The binder covers a surface of a PepSY domain-containing protein from Nitratireductor where a β-strand runs beside a short helix. Aromatic and aliphatic side chains make up the middle of this patch, and the loops on either side carry acidic residues.

Target sequence: MLRKAFSTSHLALLAMALPAIAQSTDPAWLDQVAQEIAAAEQCEVGYFIKVREYELGGRRVYEARVQCVDGRQFDASRAEPDPTFSFAACEVRVC

Starting 65-residue minibinder: SPAFGGAGYREIMRRLMEMLQRNPAALRSGSVRRFALEFLEFLRRNDENAYIMFRWNLRRAEAKA

This is the structural model for those sequences.
């Protein structure tokens, strides 16, 4: 009885062995980039090209390169304690 | 990070991300979905930054599928 389709719902394919953790959230800072770049540059994120998170001099640094659905690319950066990201447009040949 | 130098899987990742941006419905295919999830597990073991990035990209594609 335990092995019926009930235990193998479609969501199990995404979560394999840990249904309660199957929907682990992404790092909040990636969602923040997506929200802020939409407001600042009218860019809907199509996908992230590169992401980096590291520490420099005791400060957490977040960097991402963003591909917008409209074809533009941006470099996003934030270093704590700054609460928001800065965006710089990338020329394809330079980036 | 030595994974940054691994050209093979980075190209696979790039192709998947571009394809899934253009056609999120591809995730309705069981073979595409299985490949993407197996690739995500590979990244989890080998390249944490790529894993984080690809996981976000995959969830966006799921929401659009």
């Amino acid at each position: 009885m335990l092995r019926k389709a009930f235990s193998t719902s479609h969501l199990a394919l995404l979560a394999m062995a840990l249904p309660a953790i199957a929907q682990s959230t992404d790092p909040a800072w990636l969602d923040q980039v997506a929200q802020e770049i939409a407001a600042a540059e009218q860019c809907e994120v199509g996908y992230f090209i590169k992401v980096r998170e590291y520490e420099l001099g005791g400060r957490r640094v977040y960097e991402a390169r963003v591909q917008c659905v409209d074809g533009r690319q941006f470099d996003a950066s934030r270093a704590e304690p700054d609460p928001t990201f800065s965006f710089a447009a990338c020329e394809v040949r330079v980036c | 990070s030595p994974a940054f130098g691994g050209a093979g899987y980075r190209e696979i990742m790039r192709r998947l991300m571009e394809m899934l941006q253009r056609n999120p419905a591809a995730l309705r295919s069981g073979s595409v979905r299985r490949f993407a999830l197996e690739f995500l597990e590979f990244l989890r073991r080998n390249d944490e930054n790529a894993y984080i990035m690809f996981r976000w990209n995959l969830r966006r594609a799921e929401a659009k599928a």

All structures and outcomes described here are computed by a prediction model, with nothing measured in an assay.

In the starting model, helix 4 of the binder lies across the patch. Its W56 sits among target L30, A34, V45 and F48, while its M53 and N57 meet the strand. Binder R55 and R59 form salt bridges with target D26, and binder R60 and K64 with target E44. From helix 1, binder M17, E18 and Q21 gather around target Y47. Each design mutates the incumbent, the best binder so far, and is compared with it.

## Design 1: R55Y+R60L

R55Y+R60L is computed to be unfavorable. In helix 4, binder R55 trades its salt bridge with target D26 for a tyrosine lying against target P27. Binder R60 had paired with target E44 and hydrogen-bonded to the backbone of target V45, whereas leucine only grazes target V45 and G46. The binder also shifts. Removing two positive charges that face acidic loops is a plausible cause, although the cost cannot be assigned to either mutation alone.

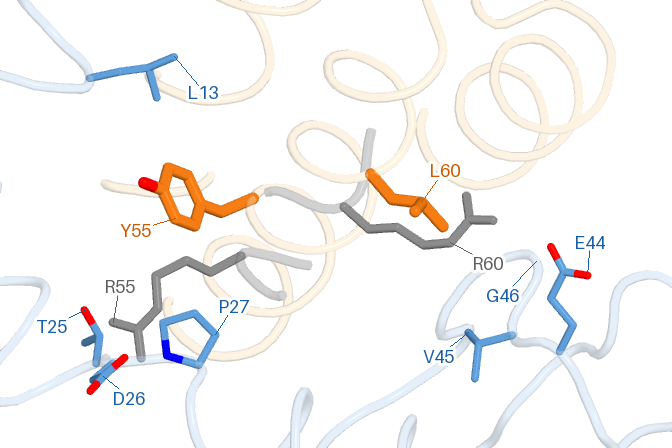
R55Y+R60L, with old side chains in gray, new ones in orange, and target residues including D26, P27, E44 and V45 in blue. Dashes in these pictures mark polar contacts in a single prediction; the text follows the consensus of the predictions, so the two can differ.

## Design 2: E18R

With E18R, predicted affinity is essentially unchanged, and the starting design remains the incumbent. Glutamate and arginine both rest against target Y47 from this helix 1 position. The tolerance of a charge reversal suggests that the contact relies on the aliphatic stem the two side chains share.

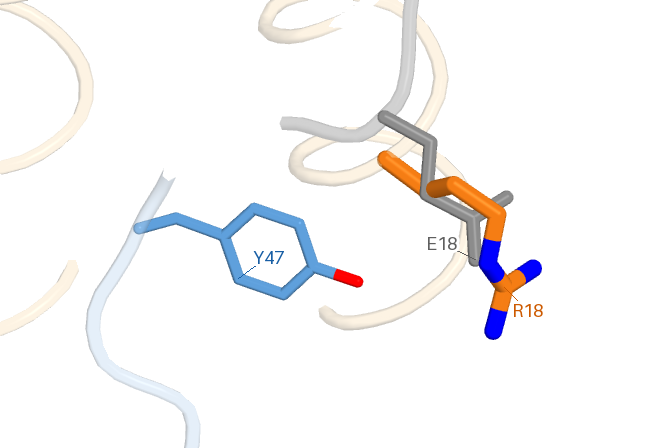
E18R beside target Y47.

## Design 3: L37K+M53S

L37K+M53S scores below the incumbent. Binder position 37, in helix 3, has no persistent target contact as either residue. Binder M53 had spanned target F48, I49, K50 and V51; serine keeps the V51 contact and hydrogen-bonds to the F48 backbone. Binder R60 also loses its packing against target V45 and G46. A hydroxyl may suit this largely nonpolar spot poorly, or lysine may disturb the binder's fold, but the pair does not separate these possibilities.

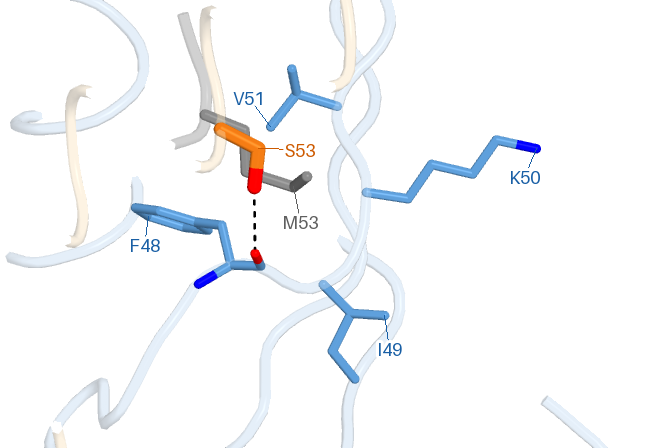
M53S with target F48, I49, K50 and V51.

## Design 4: E62F

E62F scores about level with the incumbent and is not retained. Although binder position 62 belongs to helix 4, neither side chain engages the target consistently, so the added aromatic surface appears to go unused. A hydrogen bond forms elsewhere, between binder E18 and target Y47, without an evident benefit.

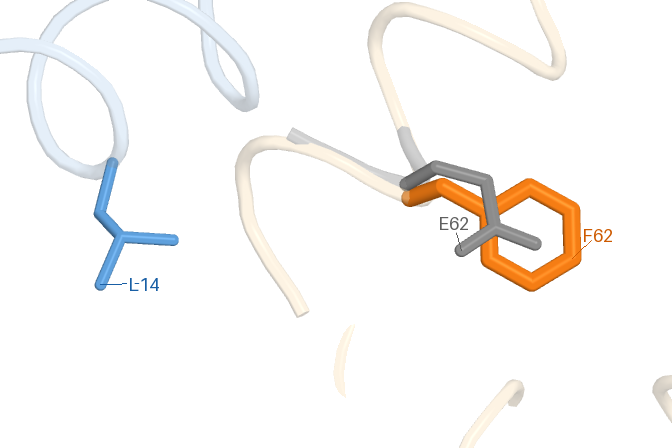
E62F with target L14.

## Design 5: M17L

The M17L design is predicted to bind far more weakly. Binder M17 in helix 1 lies against target Y47, and with leucine in its place the model cannot position the binder reliably. Both residues are hydrophobic, so shape may be what matters: unbranched, flexible methionine could follow the ring in a way that a branched side chain cannot.

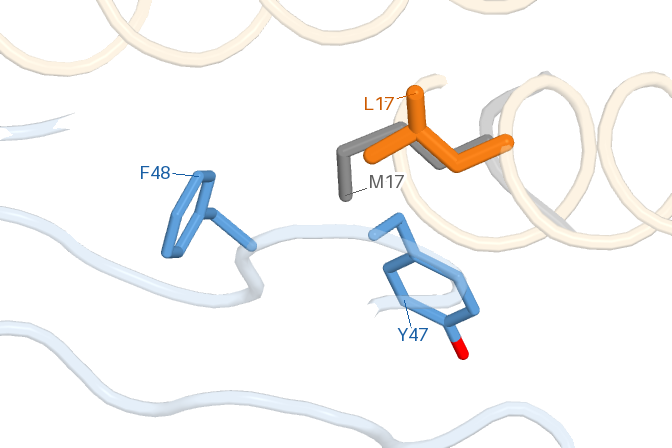
M17L near target Y47 and F48.

## Design 6: E48R

Predicted affinity increases with E48R, and this design becomes the incumbent. Binder position 48, near the start of helix 4, holds no lasting contact with the target before or after, so direct contacts do not explain the gain. One possibility is that a positive charge is better matched at a distance to acidic target residues such as E53.

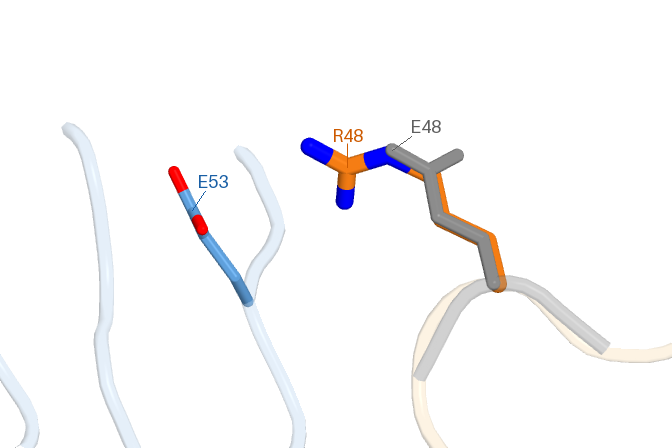
E48R with target E53.

## Design 7: W56L

W56L, made on the E48R background, is computed to be strongly unfavorable. Binder W56 nestles among target L30, A34, V45 and F48 and hydrogen-bonds to target D31; the leucine variant yields no dependable binding geometry. Leucine is smaller and lacks the indole NH, so it probably can neither fill the space between the target's helix and strand nor replace the polar link.

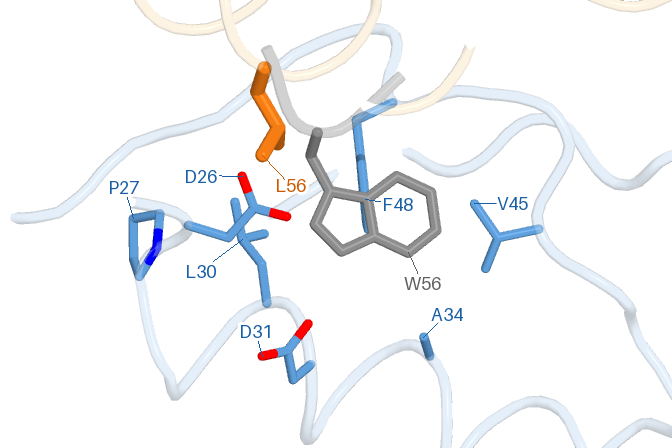
W56L among target L30, D31, A34, V45 and F48.

## Design 8: E18D+Q21V

E18D+Q21V is superior by the score, and both mutations join E48R in the incumbent. Binder D18 keeps the packing against target Y47 and adds a hydrogen bond to it. Binder V21 covers target G46 and Y47, as glutamine did. The shorter acid may place its carboxylate better, and valine offers the strand a compact nonpolar face, but the contribution of each is unresolved.

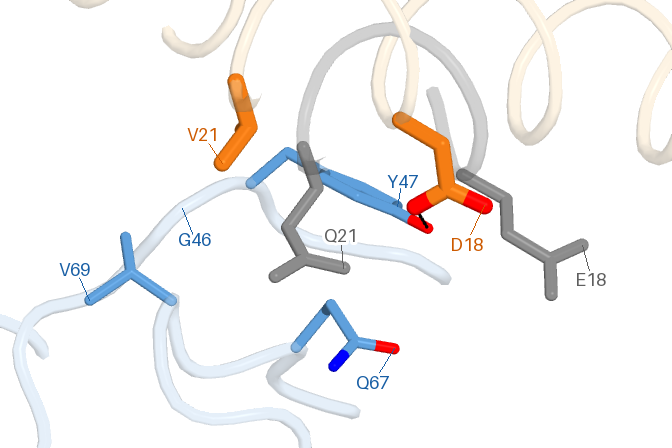
E18D+Q21V with target G46, Y47, Q67 and V69.

## Design 9: R14L

Predicted affinity decreases with R14L. Binder R14, in helix 1, only skims target Y47 and I49, and leucine does the same, though the binder settles in an altered position. These marginal contacts offer little explanation; the arginine's charge or polarity may help indirectly.

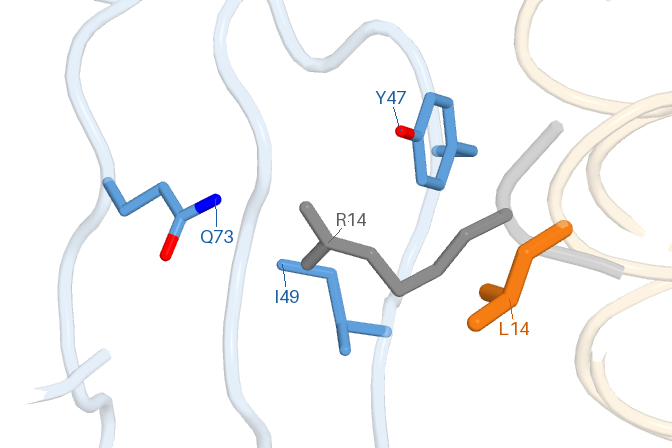
R14L near target Y47, I49 and Q73.

## Design 10: R14F

R14F scores far below the incumbent. Phenylalanine makes real contact with target I49, which the arginine merely brushed, so added packing does not guarantee a better prediction. Taken with R14L, the result suggests that this peripheral binder position is better served by arginine than by a hydrophobic residue.

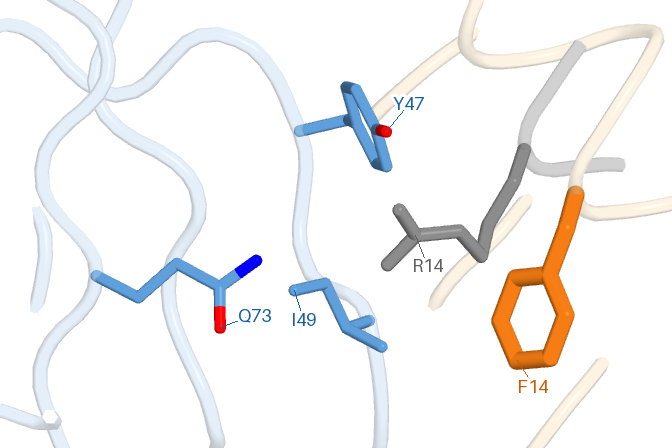
R14F near target Y47, I49 and Q73.

## Design 11: R59Y

R59Y is markedly inferior by the score. The salt bridge from binder R59 in helix 4 to target D26 disappears, and tyrosine finds no stable partner. The binder moves, with its R48 now pairing with target E53 and its I52 reaching target L30, while helix 1 loses some packing on target G46 and Y47. The new contacts apparently cannot make up for these losses, consistent with a need for positive charge opposite target D26.

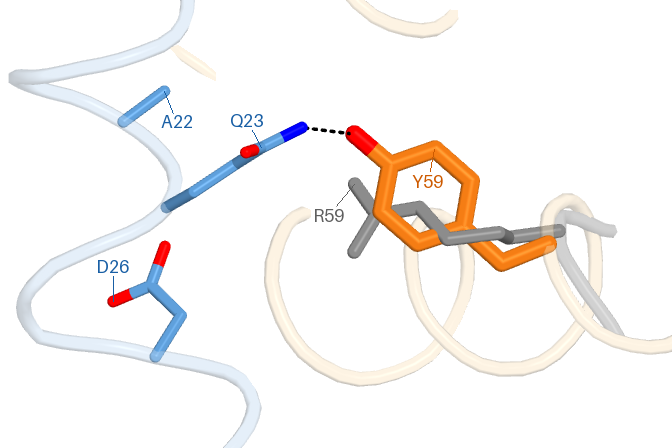
R59Y with target A22, Q23 and D26.

## Design 12: R60Q

Predicted affinity decreases sharply with R60Q. Binder R60 forms a salt bridge with target E44, hydrogen-bonds to the backbone of target V45, and lies along target V45 and G46. Glutamine sustains none of this; the binder is displaced, and its D18 no longer packs against target Y47. Polarity alone seems insufficient at this loop, which probably calls for the reach and charge of arginine.

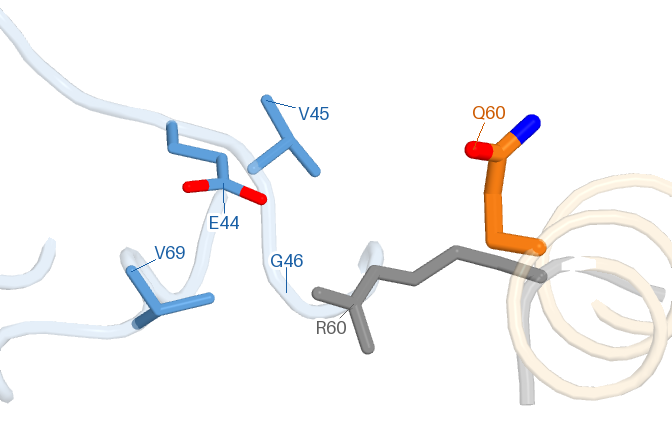
R60Q with target E44, V45, G46 and V69.

## Design 13: M17V+R55I

The M17V+R55I design is predicted to bind much more weakly. Binder V17 still touches target Y47, but binder I55 gives up the salt bridge to target D26 for glancing contact with target I21, T25 and P27. In the rearranged complex, binder N49 meets target R52 and E53 and binder Y51 meets target T25, while binder D18 releases target Y47 and binder V21 releases target G46. Either mutation could be responsible, since branching at position 17 recalls design 5 and charge loss at position 55 recalls design 1.

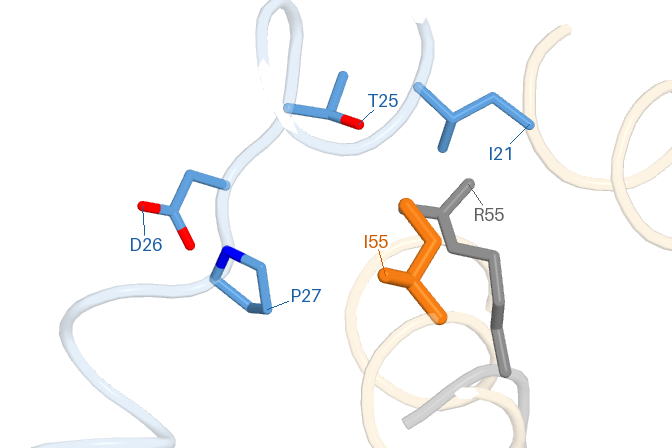
R55I with target I21, T25, D26 and P27.

## Design 14: V21T

V21T is computed to be unfavorable. Threonine resembles valine in shape and stays against target G46, adding a hydrogen bond to its backbone, but loses contact with target Y47. Binder N49 gains a hydrogen bond to the backbone of target V51, while binder N57 loses its own to target F48. The new bonds may not repay the lost interactions and the cost of taking a hydroxyl out of water.

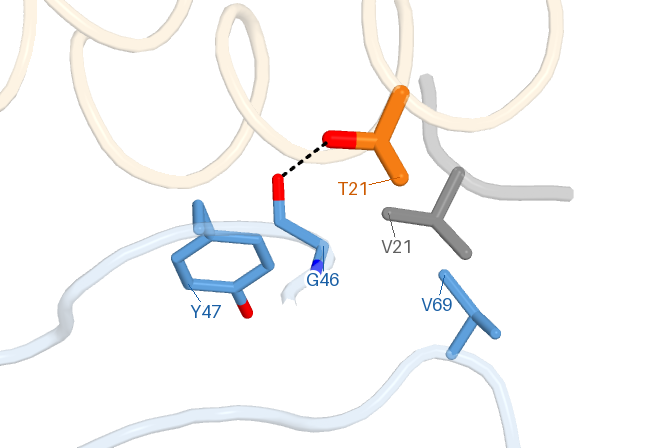
V21T beside target G46, Y47 and V69.

## Design 15: M53A

The M53A design is predicted to bind much more tightly and becomes the incumbent. Where methionine stretched from target F48 to V51, alanine touches only V51. Neighboring binder I52 now reaches target V51 as well, and binder V21 loses contact with target Y47. A small, helix-favoring residue may let helix 4 seat more comfortably against the strand. The serine of design 3 is also small, but it is polar, less suited to a helix, and was accompanied by L37K.

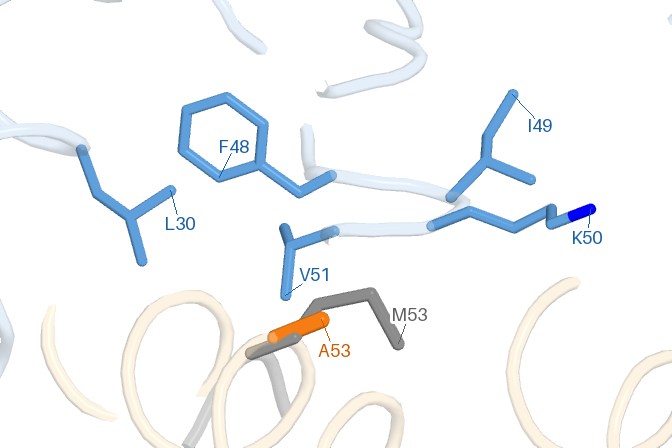
M53A with target L30, F48, I49, K50 and V51.

## Design 16: I52W+R59N

I52W+R59N is inferior by the score and is not retained. Binder W52 keeps isoleucine's contact with target P27 but not that with target V51. Binder R59, which in the incumbent forms salt bridges with both target D26 and D31, gives way to an asparagine that only hydrogen-bonds to D26. The binder shifts, and its R55 also loses its salt bridge to target D26. Weaker charge pairing would agree with design 11, though the bulky tryptophan may contribute.

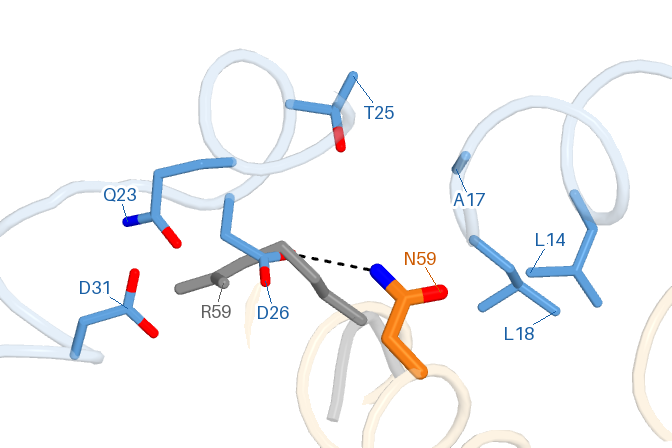
R59N with target Q23, T25, D26 and D31.

## The resulting binder

The best design overall is design 15, which carries E18D+Q21V+E48R+M53A. It scores far above the starting design, and its interface is predicted with confidence.

Final sequence: SPAFGGAGYREIMRRLMDMLVRNPAALRSGSVRRFALEFLEFLRRNDRNAYIAFRWNLRRAEAKA

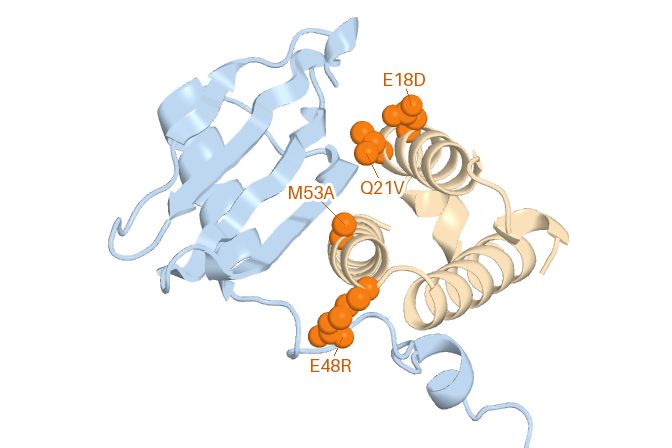
The whole final complex, with the target in pale blue, the binder in pale orange, and side chains that differ from the start as orange spheres.

Against this target, the predictions favor a helix with a large aromatic anchor flanked by positive charges. Binder W56 fills the nonpolar space between the target's helix and strand, and binder N57 hydrogen-bonds to the strand backbone. Binder R55 and R59 face target D26, with R59 also reaching target D31, while binder R60 and K64 face target E44. Single mutations support tryptophan at 56 and arginine at 59 and 60; the evidence for R55 comes only from paired mutations, and N57 and K64 are untested.

Along the strand, the predictions favor a small alanine at binder position 53, methionine at 17, and the combination of aspartate at 18 and valine at 21 beside target G46 and Y47. Arginine is also preferred at binder positions 14 and 48, despite little or no direct contact. The changes they disfavor are neutralizing the arginines opposite the acidic loops, shrinking the tryptophan anchor, and placing a branched residue at binder position 17, a hydrophobic one at 14 or threonine at 21.